User: The target is an acyl dehydratase from Pseudonocardia, and the binder is a nanobody.

Target sequence: MHRQGPLTERTGEHFEDIPFDALTPGRTFRAELHLTEDLVREYGRLCGTADEPRTTVSPAVYCTFLPTFRALNGRLEQGTVHVEQRLEVRRAVPVGTVLEAETTVRSRQGTRRQVVLETVFTDDAGIVCTSTSTYLWGFARP

Starting nanobody: QVQLVETGGGLVQPGGSLRLSCTASGFDFSKRSMTWYRQAPGKQRELVAVIVSMNGRTNYTDSVRGRFTISRDNTKNMVYLQMNSLKPEDTAVYYCNVVNDDSWGQGTQVTVSS

Backbone model:
């Protein structure tokens, strides 16, 4: 039984796995990230950081795969493991903000099954956060 | 400087067990995800298991799932690989490694032979 993460459940459609070979180093793609109350609450609860509403967004939300999912119309390949995360947060933004997310494939290492994605989140005033995620892509297939 | 020392390898019969250990130094161990790789003669090094620092979850390649268990002890800067129900195809040099790091130890030889 396949379990979709909270980031992919909203459409009810089946999405194709993004294959390892589609993640060509240097490839970029764009999407919007809408920092809705629901999304902020979901990430606050999952990370255990906030049980109270806040007027600004917790950095935990920038760990999301949503920009890649939306830009590529695809999900993490089954068995993909999120193994490292780095955030460089420049400033807080209010709940309700819409960010442009530009993701770059920084590396793909076949012998490690490793992919590094870097997403730069911006608003009209500039960079809000740079998020770097490391995955072992399709490694732990059942 | 990242330093990794693998121990615990040896010669065992099919169906036997071994526990590999890896002593890690030169980095903030508790914040880094750790892996085991293996390299059989004439083959490419392959990822075997991972233990994720962020949430402690473990994952395995298909051929070892259910037989191998990765674990760690952050107080001793150690990572382990418990290998049960060993098969001849598990014969390899085993290496631990830090995710996103190019440093390697000498590895430890595991030989499964009847």

What does the site look like?

Expert: It covers target strands carrying V81 to Q85, Q114, T134 and L136, with R112 in a helix and F139 to P142 in a loop. Binder L47, V50 and N59 cover a hydrophobic patch around target F139, while binder R32 and D102 form salt bridges with target E84 and R112, respectively. Numbering is sequential along each chain, not an antibody scheme.

Both structures and binding changes come from a computational model, not from measurement. Each step mutates the template, meaning the best design so far.

User: What does M54W in CDR2 do?

Expert: It is expected to help, and becomes the template. Methionine only grazes target H82 to Q85, whereas tryptophan rests against H82, V83 and E84. The broad ring probably covers this strand well enough to outweigh the loss of binder V52's contact with target V83.

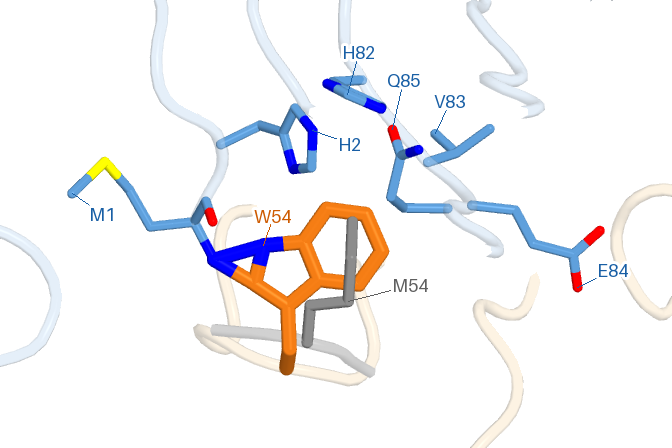
M54W beside target H82 to Q85, with the old side chain gray, the new one orange and target residues blue. Throughout, dashed lines are the polar contacts of just the one model drawn; a bond that most other predictions lack is treated as absent in the text.

User: And V99M in CDR3?

Expert: Predicted affinity decreases sharply. Valine sits against target V83, and methionine also reaches E84, Q114 and L136. Wider contact brings no benefit, perhaps because a long, flexible chain fits less well than a compact one.

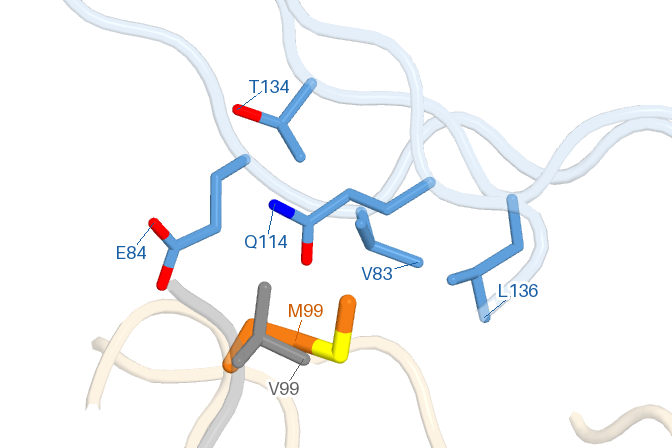
V99M among target V83, E84, Q114 and L136.

User: How does W54Y compare?

Expert: It is inferior by the score, so W54 stays. Tyrosine hydrogen-bonds to the backbone of target H82 but gives up the packing along H82 to E84, which seems to be worth more.

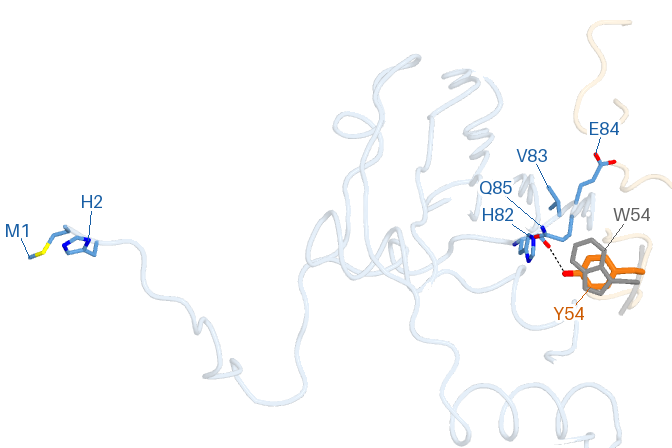
W54Y beside target H82 to Q85.

User: What about V99H?

Expert: This mutation is computed to be unfavorable. Histidine keeps the contact with target V83 and adds L136. Elsewhere, binder L47 meets target R113 and binder W104 meets target R112, but binder R65 loses its hydrogen bond to the target R141 backbone. The larger, polar ring may shift how the nanobody sits.

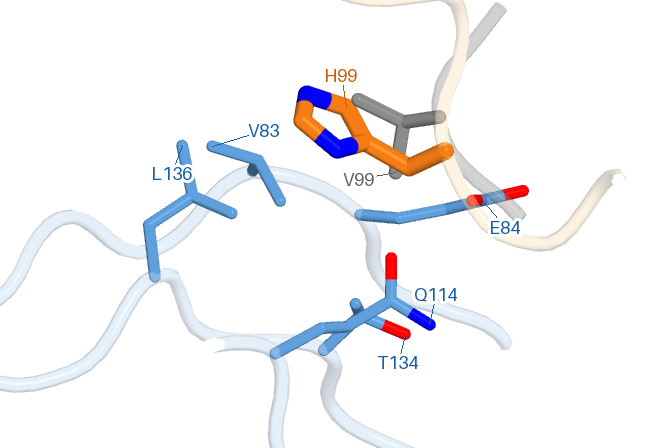
V99H near target V83 and L136.

User: What happens with V50L in CDR2?

Expert: It is expected to be a much weaker binder. In the template, valine nestles against target V81, L136 and F139. With leucine, the complex cannot be placed reliably, so crowding of this patch is only a possible explanation.

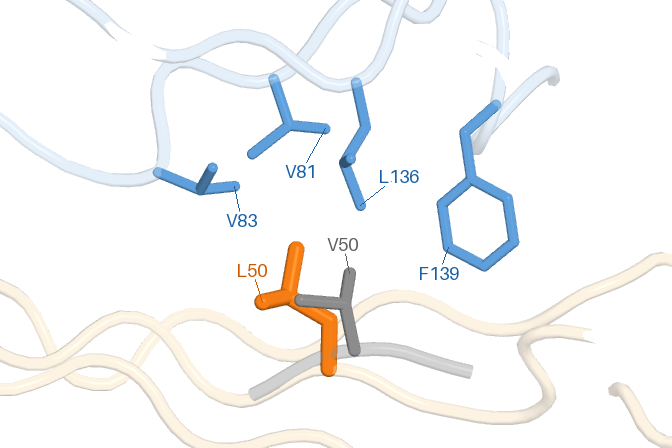
V50L facing target V81, V83, L136 and F139.

User: And N59Y, also in CDR2?

Expert: Predicted affinity increases, making M54W+N59Y the template. Both side chains touch target V81, F139 and A140. Those partners are nonpolar, so an aromatic ring plausibly suits them better than a small polar amide.

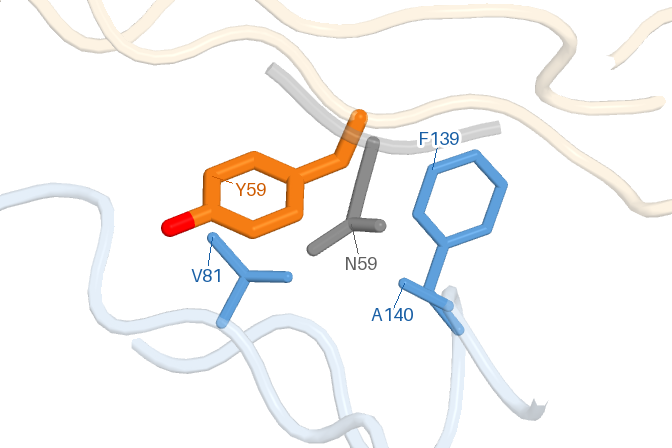
N59Y with target V81, F139 and A140.

User: What does W54N do on that template?

Expert: It is expected to hurt. Asparagine has no lasting contact where tryptophan covers target H82 to E84. Binder V52 and V99 pick up contacts with target V83 and E84, respectively, but binder N100 loses its hydrogen bond to E84. The neighbors apparently cannot make up for the ring.

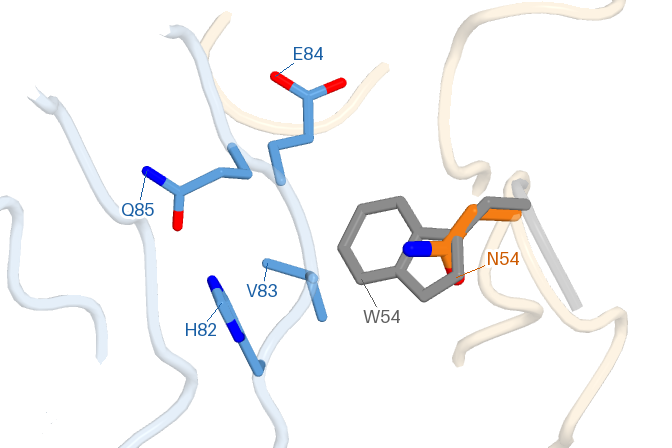
W54N alongside target H82 to Q85.

User: And W54L?

Expert: Predicted affinity decreases. Leucine does not settle against the target strand, although binder V52 regains target V83. Hydrophobicity alone seems insufficient without tryptophan's reach and flat face.

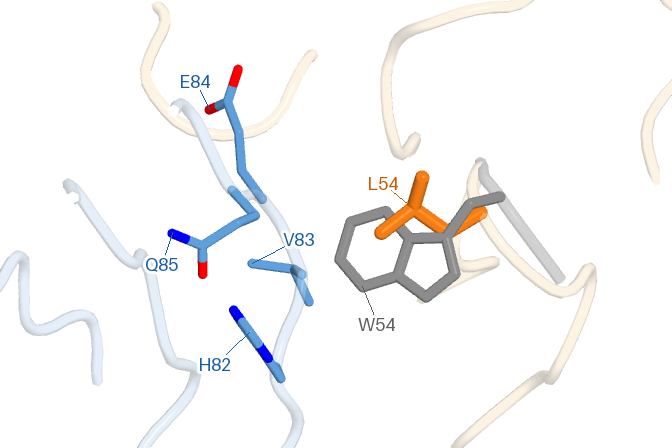
W54L alongside target H82 to Q85.

User: How does S33D in CDR1 fare?

Expert: It is computed to be strongly unfavorable. Serine lies against target V83 and hydrogen-bonds to its backbone, while the variant has no dependable binding geometry. A negative charge may be costly to bury here, especially near target E84.

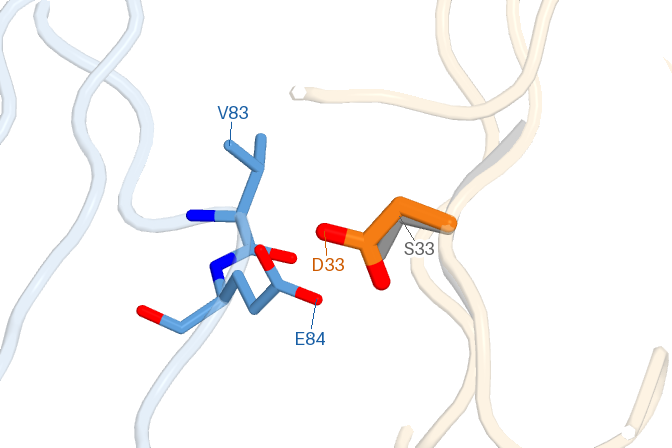
S33D laid onto the earlier design's pose, near target V83 and E84.

User: What about S33M?

Expert: It too is far inferior by the score, and its placement is uncertain. Methionine is uncharged, so charge cannot explain both results. Both replacements are larger than serine, suggesting a tight spot suited to a small hydroxyl that bonds to the target V83 backbone.

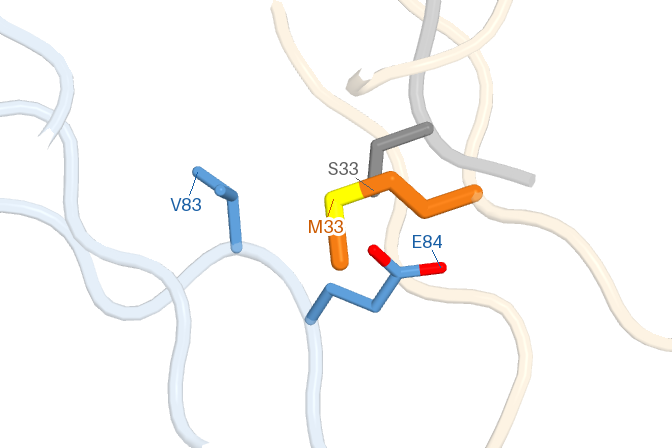
S33M near target V83 and E84.

User: What does Y59V do?

Expert: It is expected to hurt badly. Valine still touches target V81, F139 and A140, but binder V50 loses contact with F139. A short, branched chain probably covers this patch less fully than a ring.

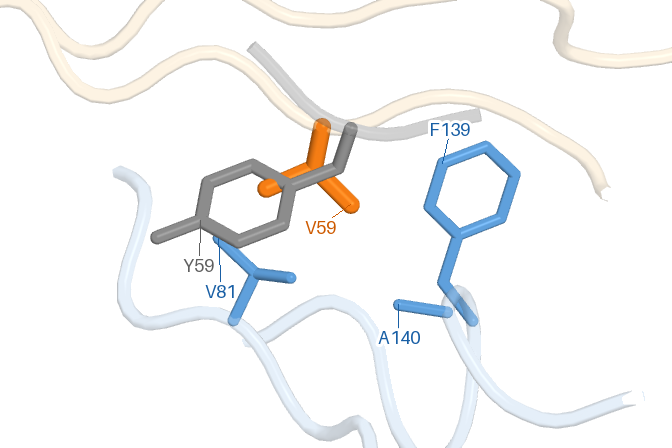
Y59V with target V81, F139 and A140.

User: And Y59F?

Expert: Predicted affinity is about unchanged, and the template keeps Y59. Phenylalanine meets the same target residues, V81, F139 and A140, which suggests that the ring matters and the hydroxyl adds little.

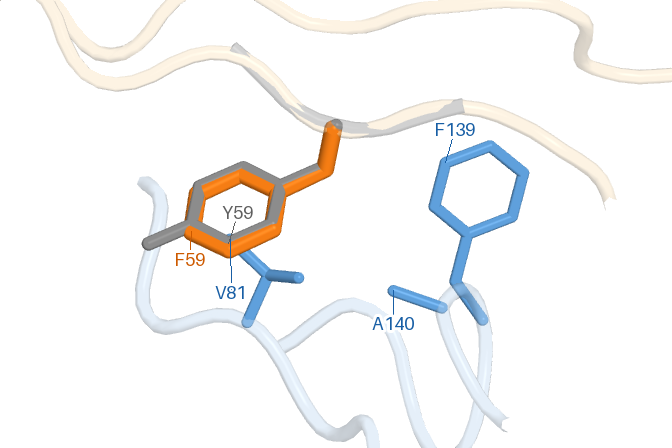
Y59F with target V81, F139 and A140.

User: How about V99K?

Expert: It is expected to be a far weaker binder, with no trustworthy modelled arrangement. Lysine puts length and charge where valine meets nonpolar target V83. Together with methionine and histidine, it points to limited room at this position.

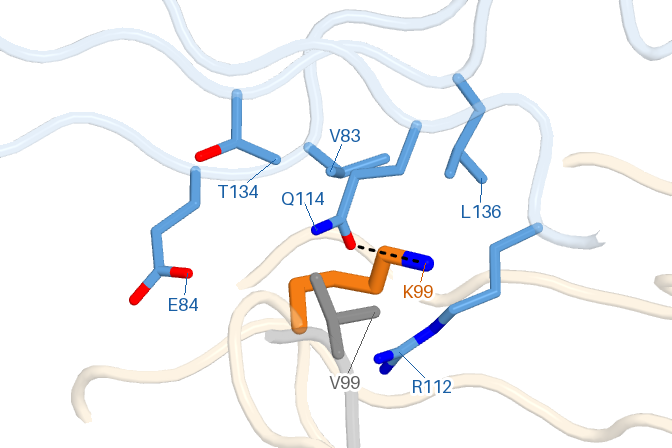
V99K among target V83, E84, Q114 and L136.

User: What happens with D101W in CDR3?

Expert: The mutation is computed to be unfavorable. This position's backbone hydrogen bond to target R112 survives, but R112 loses its hydrogen bond with binder N97 and its salt bridge with binder D102. Tryptophan adds no contact and may disturb the loop.

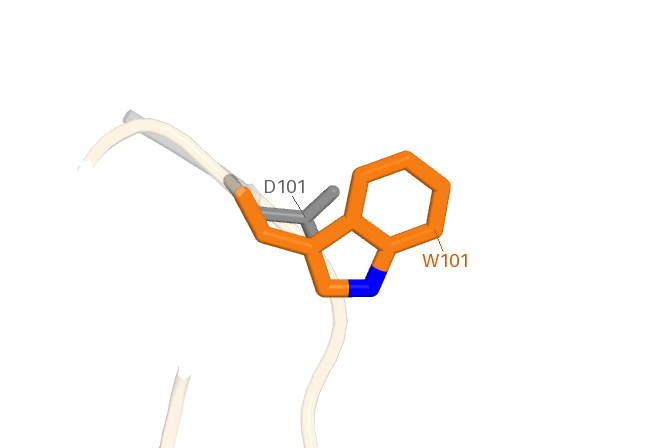
D101W, with no target residue close enough to be drawn.

User: What does W54Y do now that Y59 is present?

Expert: It is again inferior by the score. Tyrosine both touches target H82 and hydrogen-bonds to its backbone, but lacks tryptophan's packing against V83 and E84. Broader coverage still appears preferable.

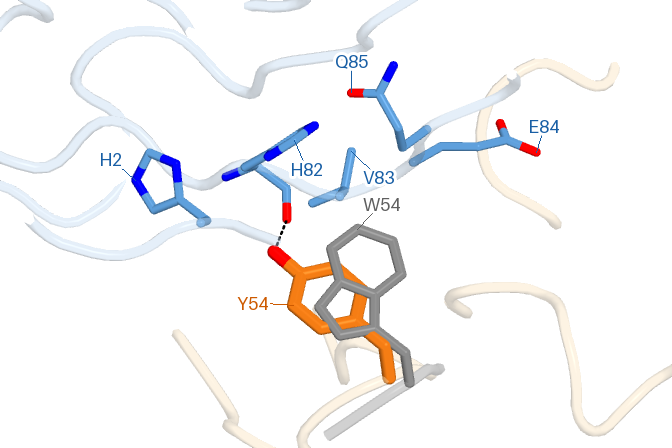
W54Y near target H2 and H82 to Q85.

User: And D102L in CDR3?

Expert: Predicted affinity decreases, so D102 stays. Leucine removes the salt bridge to target R112 and finds no stable contact in exchange, probably because a nonpolar chain offers that charged group little.

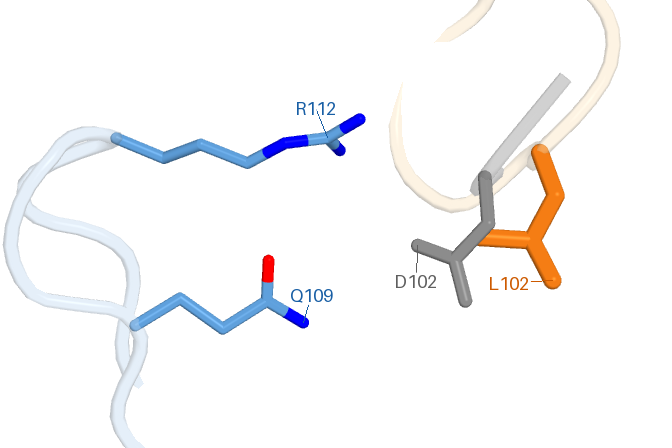
D102L near target Q109 and R112.

User: What about N97A in CDR3?

Expert: It is expected to help, and joins the template. Asparagine hydrogen-bonds to target R112, which alanine scarcely reaches. However, binder Y37 gains a hydrogen bond to the R112 backbone, binder R45 meets target T111, and binder N100 adds a backbone hydrogen bond with target Q114. Binder T61 loses target F139, and binder D102 loses its salt bridge. The smaller residue may let the surroundings settle in a way that outweighs these losses.

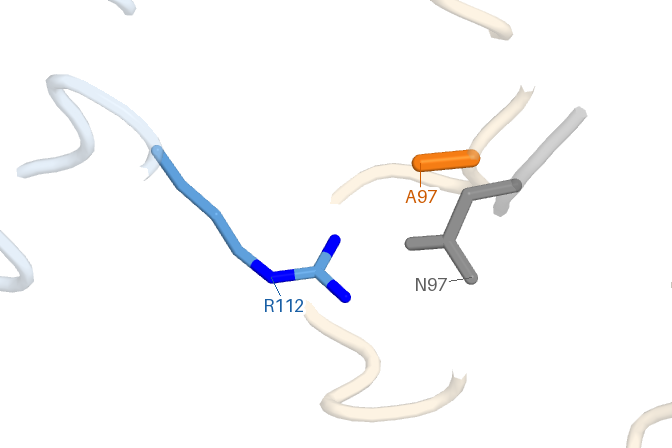
N97A beside target R112.

User: Which design is best overall?

Expert: M54W+N59Y+N97A, which is expected to be a much stronger binder than the start and has a confidently predicted interface.

Its sequence: QVQLVETGGGLVQPGGSLRLSCTASGFDFSKRSMTWYRQAPGKQRELVAVIVSWNGRTYYTDSVRGRFTISRDNTKNMVYLQMNSLKPEDTAVYYCAVVNDDSWGQGTQVTVSS

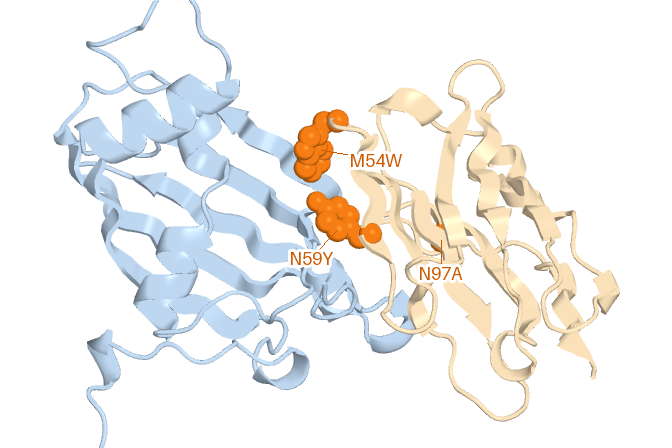
The whole final complex, with the target pale blue, the binder pale orange and the M54W+N59Y+N97A side chains as orange spheres.

User: What does this target want from a binder?

Expert: The predictions favor aromatic cover from CDR2: tryptophan at binder position 54 over target H82 to E84, and tyrosine or phenylalanine at 59 by target V81 and A140. They also favor compact binder residues: S33 and V99 against target V83, V50 against target L136 and F139, and A97 near target R112.

The best design keeps polar partners too, with binder R32 pairing with target E84, and binder N100 bonding to target E84, Q114 and T134. Target R112 is held by binder Y37, W104 and the backbone of D101 to S103.

The predictions argue against enlarging binder positions 33, 50 or 99, shrinking W54, removing the ring at 59, or placing bulky hydrophobic residues at 101 or 102.